# Designing a minibinder against an Asgard Longin domain protein

The target is the FUZ/MON1/HPS1 first Longin domain-containing protein from the Asgard group.

Target sequence: MADDVLILKTSGVPLFAKCYGGQTCKNHPDHALQSGFLAALFSFSKEAFSSNGVKSVIFEDFKLDFKVDEENDLIVVLTNPLEEDERKIKKQLSDTHKTFVEKYHPIINSFVYNTNLFADFDQDLVKLNVVSNNAKKDLPLEKIPFWKKIFVRKK

Starting binder sequence: NKKPSKKELLRRLDELFEEGEKAAKDRLEEVKKKNGKEPEEAIKRVEALMHMMKQIKDQFEKALENN

Predicted starting complex, target first:
């Protein structure tokens, strides 16, 4: 399941941004800075690699996976654990993108720069099983000492 | 209208990351001006961004050199 969801215009404007990873979210990149940087990076990647742009970037502990909608000038970005199944990630990206466009189509291409217009998308992400609402199940009520427990999954 | 060379793409990549670092520094100064007392969480988020950028830069440099 995704630890973070970011949906932005290709211009770099964030429309929806939320971190679901509990204590790991304290160290998550600033979403506005990340949005602007990823938009620029994506534009560069299209030119540099003559393709639909970068589809994923792999880090030591997690990965970013992208879906681009050039018709609506959208980029959907999921942050997932490295061990997450690629077919599941593709379905998460597709379902997230499709549901977002279907729900907000009347306003996606307006001059909208207020993330509050998209704030209820959180409920849709939970229904789609893109993100977990089980942070309460995996986290005791303690705040800080449990970030190691979050990284050590109960398989 | 011609496709840039590998050398030119590597130069543009350096510029992109220089701009990203500048944006991160400007964001840090903005946060310090607003609060002045506890910039630690904002610093951590800027540092997380810079760490992410460094790893992406390394991956893109390798991809460009292999093509």
């Amino acid at each position: 399941m995704a630890d973070d969801v970011l949906i932005l215009k290709t211009s770099g404007v964030p429309l929806f941004a939320k971190c679901y990873g509990g204590q790991t979210c304290k160290n998550h990149p600033d979403h506005a800075l990340q949005s602007g940087f990823l938009a620029a990076l994506f534009s560069f990647s299209k030119e540099a690699f003559s393709s639909n742009g970068v589809k994923s970037v792999i880090f030591e502990d997690f990965k970013l996976d992208f879906k681009v909608d050039e018709e609506n000038d959208l980029i959907v970005v999921l942050t997932n654990p490295l061990e997450e199944d690629e077919r599941k990630i593709k379905k998460q990206l597709s379902d997230t993108h499709k549901t977002f466009v279907e729900k907000y189509h009347p306003i996606i291409n307006s001059f909208v720069y207020n993330t509050n217009l998209f704030a209820d998308f959180d409920q849709d992400l939970v229904k789609l099983n893109v993100v977990s609402n089980n942070a309460k199940k995996d986290l005791p009520l303690e705040k800080i000492p449990f970030w190691k427990k979050i990284f050590v999954r109960k398989k | 209208n011609k496709k840039p060379s590998k050398k030119e793409l590597l130069r543009r990549l350096d510029e992109l990351f220089e701009e990203g670092e500048k944006a991160a520094k400007d964001r840090l100064e903005e946060v310090k001006k607003k609060n002045g007392k506890e910039p630690e969480e904002a610093i951590k988020r800027v540092e997380a961004l810079m760490h992410m950028m460094k790893q992406i830069k390394d991956q893109f440099e390798k991809a460009l050199e292999n093509n």

All structures and binding outcomes described here are computed predictions, and none comes from an experiment.

1. Is p.Gln59Met, in the binder's second helix, likely to make it stickier toward the target? Yes, it is predicted to be stickier. Gln59 makes a hydrogen bond to the backbone of target Ile58, whereas methionine lies against target Val57 and Phe59. Binder Met52 also reaches target Phe62 and Leu64, and binder Arg45 bonds to target His28, though a few other contacts lapse. Covering this greasy patch seems worth more than the original hydrogen bond. The mutant becomes the parent sequence, on which further swaps are made.

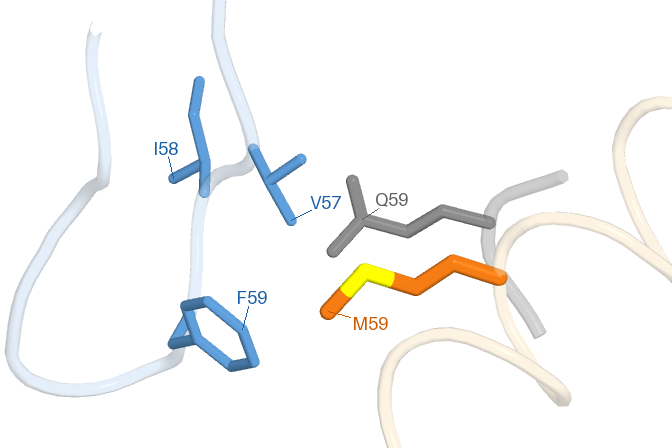
The p.Gln59Met swap beside target Val57, Ile58 and Phe59, with the old side chain gray, the new one orange and target residues blue. Here and below, any dashes link polar atoms that lie close in one sampled model; the discussion ignores those that don't recur across predictions.

2. Is binding diminished in the mutant carrying p.Val46Thr and p.Ala48Met? Yes, predicted binding is greatly diminished, and the parent sequence stays. In the second helix, Val46 rests on target Leu33, while the more polar threonine finds no lasting partner. Met48 reaches target Asn27 and Pro29, but binder Arg45 loses its hydrogen bonds to target His28 and Asp30. Either swap may disturb the fit against this target loop.

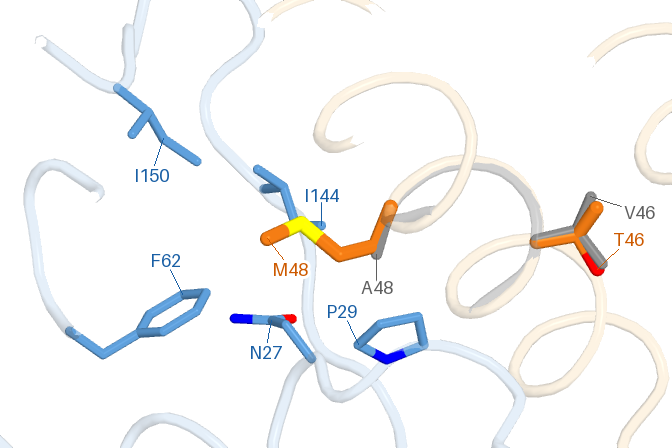
The p.Val46Thr and p.Ala48Met swaps with target Asn27, Pro29 and Phe62, the old binder overlaid on the new pose.

3. How would you characterise the impact of p.Arg12Phe and p.Leu49Gln on the bound state? Its predicted stability is essentially unaltered, and neither swap is kept. In the first helix, Phe12 still touches target Phe44 but cannot form arginine's salt bridge to target Glu47. In the second, Gln49 meets target Pro29, Leu33 and Gln34, as leucine does. The bond from binder Arg45 to target His28 also disappears, so neither it nor the salt bridge appears essential.

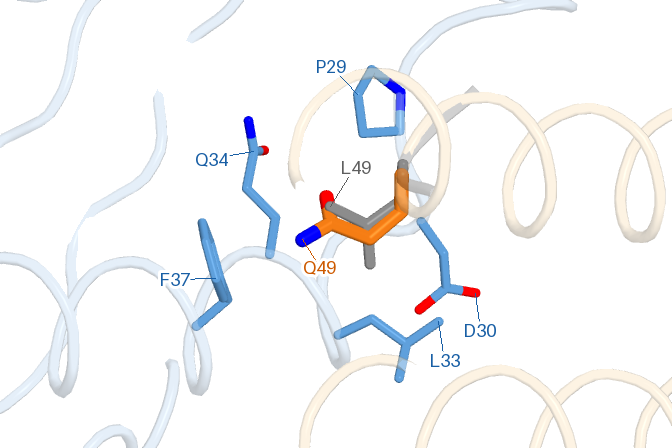
The p.Leu49Gln swap with target Pro29, Leu33 and Gln34, the old binder overlaid on the new pose.

4. Would you agree that the mutant with p.Ala23Glu and p.Met59Glu binds better than the parent sequence? No, it is predicted to bind far worse and is dropped. Glu23, in the first helix, gains a salt bridge to target Lys149. However, Glu59 gives up methionine's hold on target Val57 and Phe59, and binder Met52 leaves target Phe62 and Leu64. Charged groups are costly to strip of water, so glutamate beside this nonpolar patch is the likelier culprit.

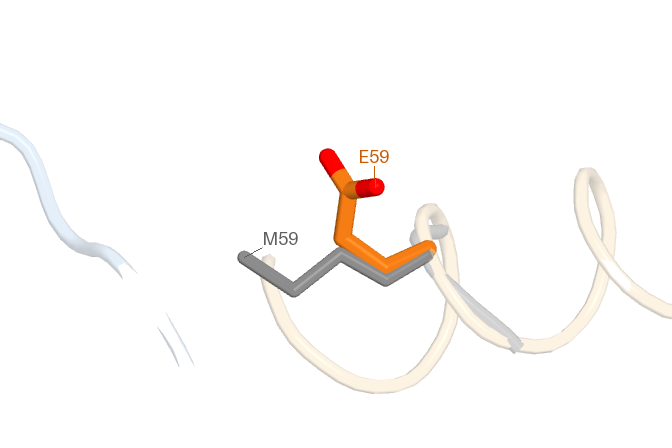
The p.Met59Glu swap, the old binder overlaid on the new pose, with no target residue near enough to draw.

5. Do p.Arg12Lys and p.Ala48Val leave affinity intact? Yes, computed affinity is about the same, and the parent sequence is retained. Lysine preserves the positive charge, the salt bridge to target Glu47 and the contact with target Phe44. Val48 settles against target Asn27 and Pro29, which alanine only grazes, while binder Met52 loses target Leu64. The extra contact with the loop brings no evident net benefit.

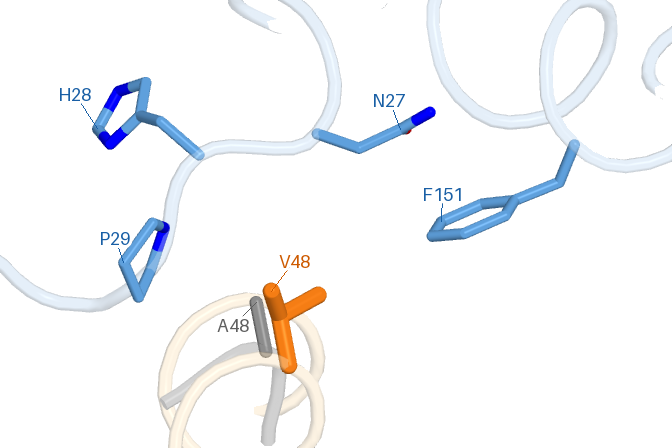
The p.Ala48Val swap with target Asn27, His28, Pro29 and Phe151.

6. Are p.Leu13Pro and p.Leu64Val likely to make the binder stickier? No, it is expected to be far less sticky, and both are discarded. The two leucines approach target Phe44 from different helices, and binder Leu64 also touches target Phe49. The mutant cannot be placed reliably on the target, so its contacts are unknown. Proline may break the first helix, and the shorter valine may fall short of the aromatic rings.

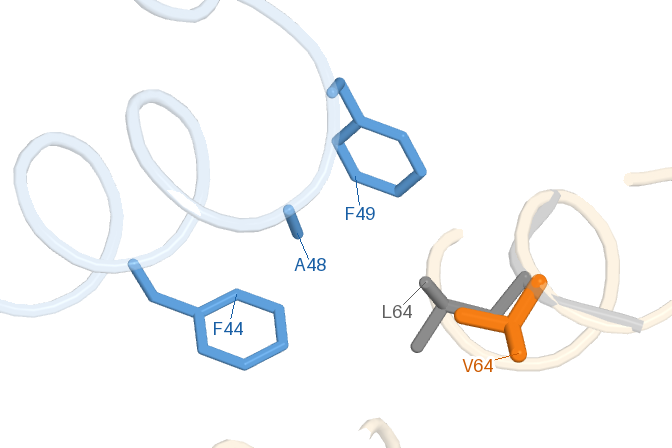
The p.Leu64Val swap with target Phe44, Ala48 and Phe49, the mutant overlaid on the earlier design's pose.

7. Is binding diminished by p.Met52Tyr together with p.Ile56Leu? Yes, modelled binding falls sharply, so the parent sequence stands. In the middle of the second helix, Tyr52 keeps target Pro29, Phe59 and Phe62 and adds a hydrogen bond to target Asp61, but loses target Leu64. Leu56 retains target Phe37, Leu41 and Phe59 and adds Val57. These contacts do not explain so large a fall, though the new shapes may fit less comfortably.

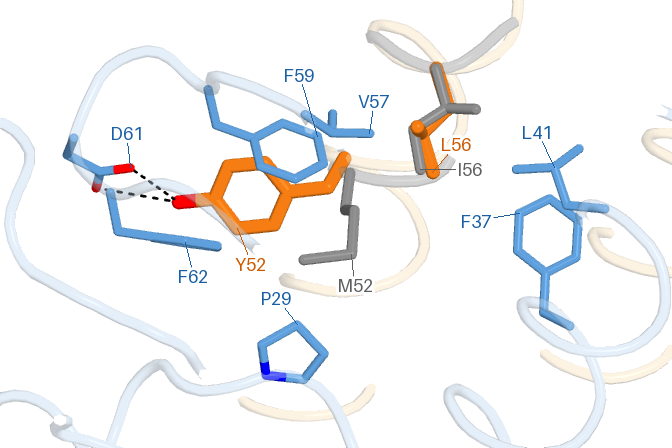
The p.Met52Tyr and p.Ile56Leu swaps with target Phe37, Leu41, Phe59, Asp61 and Phe62, the old binder overlaid on the new pose.

8. What do p.Ala23Gln and p.Asp58Val do to the bound state? They are predicted to stabilise it, and both join the parent sequence. The contacts offer no explanation: Gln23 only brushes target Leu33, as alanine does, and binder position 58 has no steady partner before or after. Removing aspartate, a poor helix former, might steady the second helix, but neither swap can be credited alone.

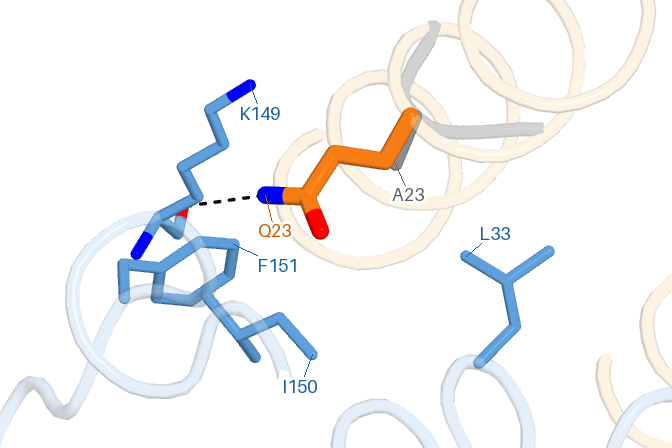
The p.Ala23Gln swap with target Leu33, Lys149, Ile150 and Phe151, the old binder overlaid on the new pose.

9. Is it fair to say that p.Glu15Leu with p.Arg45Tyr improves on the parent sequence? No, predicted binding is far worse, and the pair is set aside. In the first helix, Leu15 loses only glutamate's faint contact with target Arg153. In the second, Arg45 hydrogen-bonds to target His28 and the backbones of target Cys25 and Asp30. Tyrosine lies along the same loop and bonds to target Gln34 instead, while binder Arg27 loses its salt bridge to target Glu142. New contacts elsewhere apparently cannot make up for this polar network.

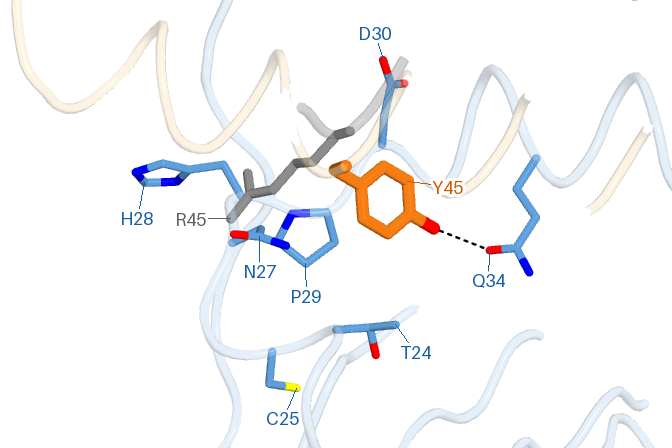
The p.Arg45Tyr swap with target Cys25, His28, Asp30 and Gln34.

10. Does affinity remain intact with p.Gln23Phe and p.Met52Ser? No, computed affinity drops steeply, and neither swap is carried forward. No trustworthy bound arrangement emerges for this mutant. In the parent sequence, Gln23 merely skims target Leu33, whereas Met52 nestles among target Pro29, Phe59, Phe62 and Leu64. Small, polar serine would probably leave that hydrophobic site unfilled, although the new phenylalanine may share the blame.

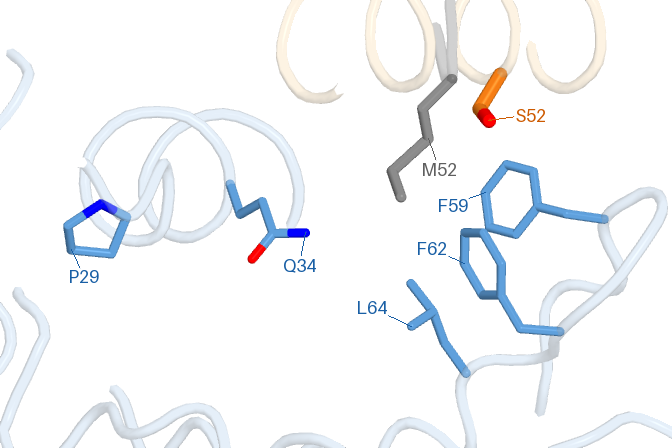
The p.Met52Ser swap with target Pro29, Phe59, Phe62 and Leu64.

11. Is p.Ala24Gln likely to make the binder stickier? No, it is predicted to be much less sticky, so alanine stays. Either side chain at this first-helix position hardly reaches target Leu33. The losses lie elsewhere: binder Leu16 parts from target Phe151, binder Arg27 loses its salt bridge to target Glu142, and binder Arg45 its bond to target His28. The larger side chain may crowd the binder's helices and shift how they sit.

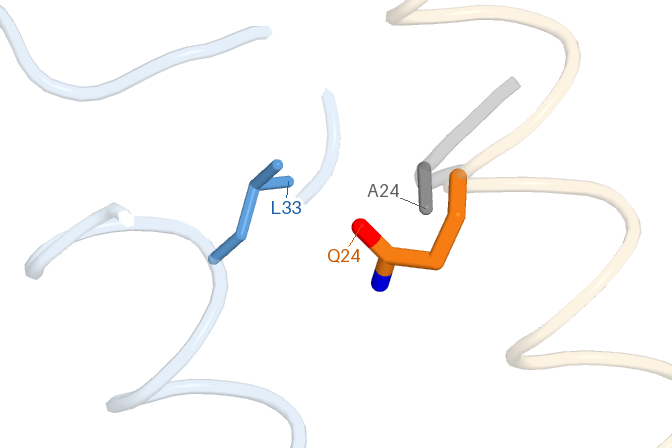
The p.Ala24Gln swap with target Leu33.

12. Is binding diminished in the mutant with p.Leu9Val and p.Ile56Asp? Yes, it is predicted to be severely diminished, and the parent sequence is unchanged. Leu9, in the first helix, covers target Phe44 and Ala48, while binder Ile56 sits among target Phe37, Leu41 and Phe59. The mutant has no dependable placement to inspect. Burying aspartate's charge among those oily residues is a plausible cause, and the shorter valine may add to it.

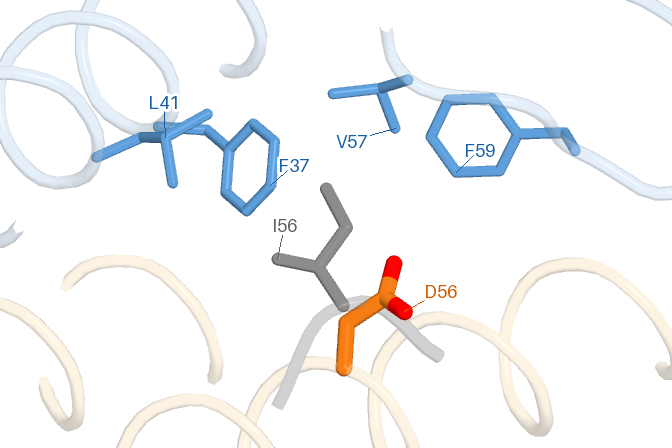
The p.Ile56Asp swap with target Phe37, Leu41, Val57 and Phe59.

13. How do p.Phe17Met and p.Asn67Gln affect the bound state? The modelled bound state is stabilised, and this mutant becomes the parent sequence. In the first helix, Met17 keeps phenylalanine's contact with target Phe37 but not with target Leu41. At the binder's C-terminus, Asn67 scarcely meets target Phe49, whereas the longer glutamine hydrogen-bonds to the backbone of target Ala48. Binder Gln23 also gains a bond to target Trp147. The benefit could come from methionine's flexibility, the added bonds or both.

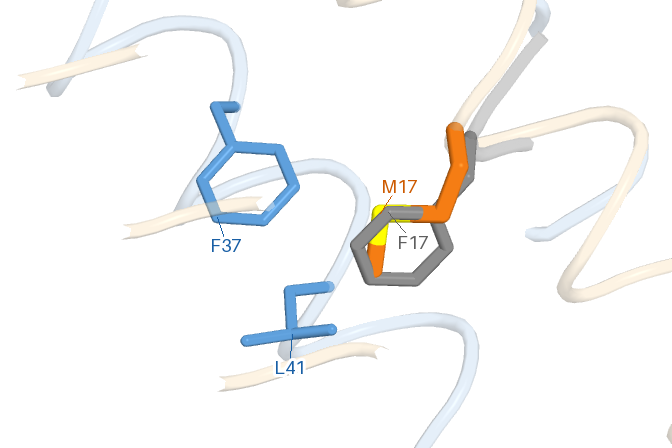
The p.Phe17Met swap with target Phe37 and Leu41.

14. Would you agree that p.Asn1Ser with p.Glu65Lys makes a better binder? No, predicted binding is about equal, and the swaps are not adopted. Neither the binder's N-terminus nor position 65, late in its second helix, engages the target steadily before or after, which probably explains why even a charge reversal is tolerated. The bond from binder Gln23 to target Trp147 vanishes at no apparent cost.

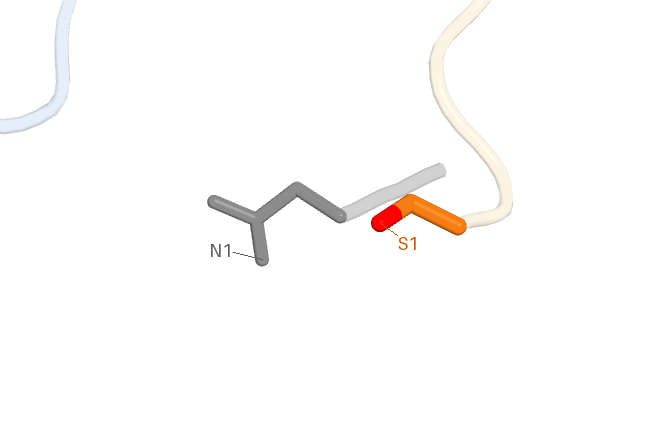
The p.Asn1Ser swap, with no target residue near enough to draw.

15. Does p.Met53Ser leave affinity intact? No, predicted affinity drops, and methionine is kept. Both side chains touch target Phe37 from the second helix, but serine offers the ring much less nonpolar surface, which may account for the decline. Binder Gln23 also loses its bond to the backbone of target Phe146, and binder Arg45 its bond to target His28.

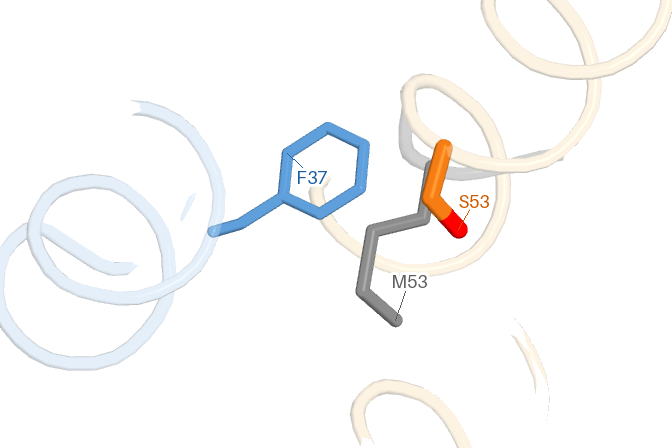
The p.Met53Ser swap with target Phe37.

16. Is p.Arg12Lys alone likely to make the binder stickier? No, stickiness is expected to be about unchanged, and arginine stays. Lysine again lies against target Phe44 and pairs with target Glu47, so the two long, positive side chains seem interchangeable here. Binder Gln23 loses its bonds to target Phe146 and Trp147, suggesting that these contribute little.

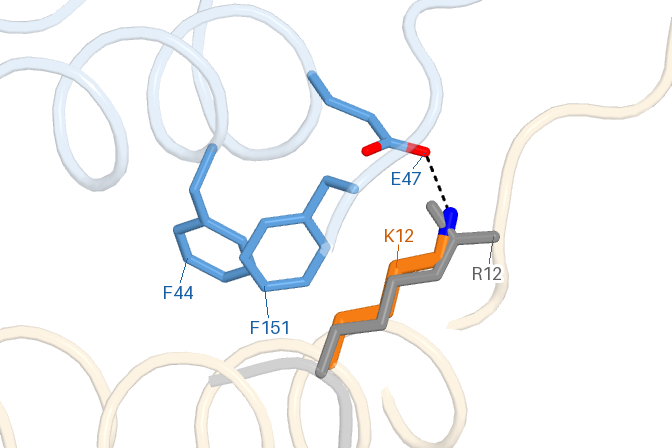
The p.Arg12Lys swap with target Phe44, Glu47 and Phe151.

The best design overall is mutant 13, which carries p.Phe17Met, p.Ala23Gln, p.Asp58Val, p.Gln59Met and p.Asn67Gln. It is predicted to bind far better than the starting binder, and its interface is modelled with confidence.

Final binder sequence: NKKPSKKELLRRLDELMEEGEKQAKDRLEEVKKKNGKEPEEAIKRVEALMHMMKQIKVMFEKALENQ

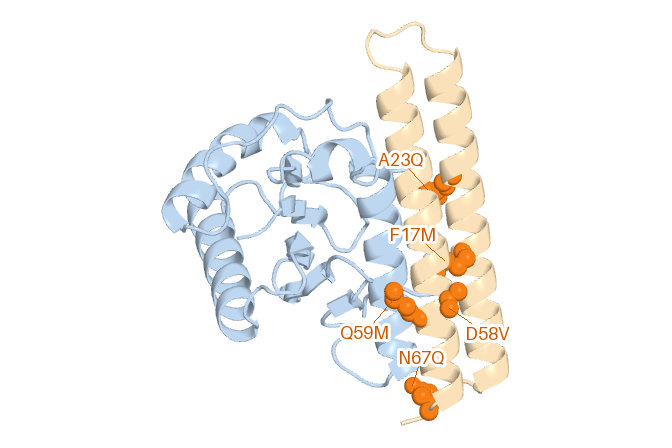
The whole final complex, with the target pale blue, the binder pale orange and side chains that differ from the start as orange spheres.

Against this target, the predictions favor a broad hydrophobic face built from two helices. Binder Leu9, Leu13, Leu16, Met17, Met53, Ile56, Phe60 and Leu64 together cover the target helix bearing Phe37, Leu41, Phe44 and Phe49. Binder Met52 and Met59 extend that cover over target Val57, Phe59, Phe62 and Leu64. Sizeable nonpolar side chains appear to suit these positions, with the clearest evidence for methionine at 53 and 59, each tested by a single swap.

Around that face, the predictions favor keeping binder Arg45 against the target loop around His28 and Asp30, and a small residue at binder position 24. Binder positions 1, 12, 49 and 65 tolerate the alternatives tried. The predictions argue against glutamine at binder position 24 and serine at 53. Less certainly, because the swaps come in pairs, they also argue against negative charge at 56 or 59, serine or tyrosine at 52, and proline within the first helix. A new salt bridge or hydrogen bond is not expected to repay the loss of a good hydrophobic fit.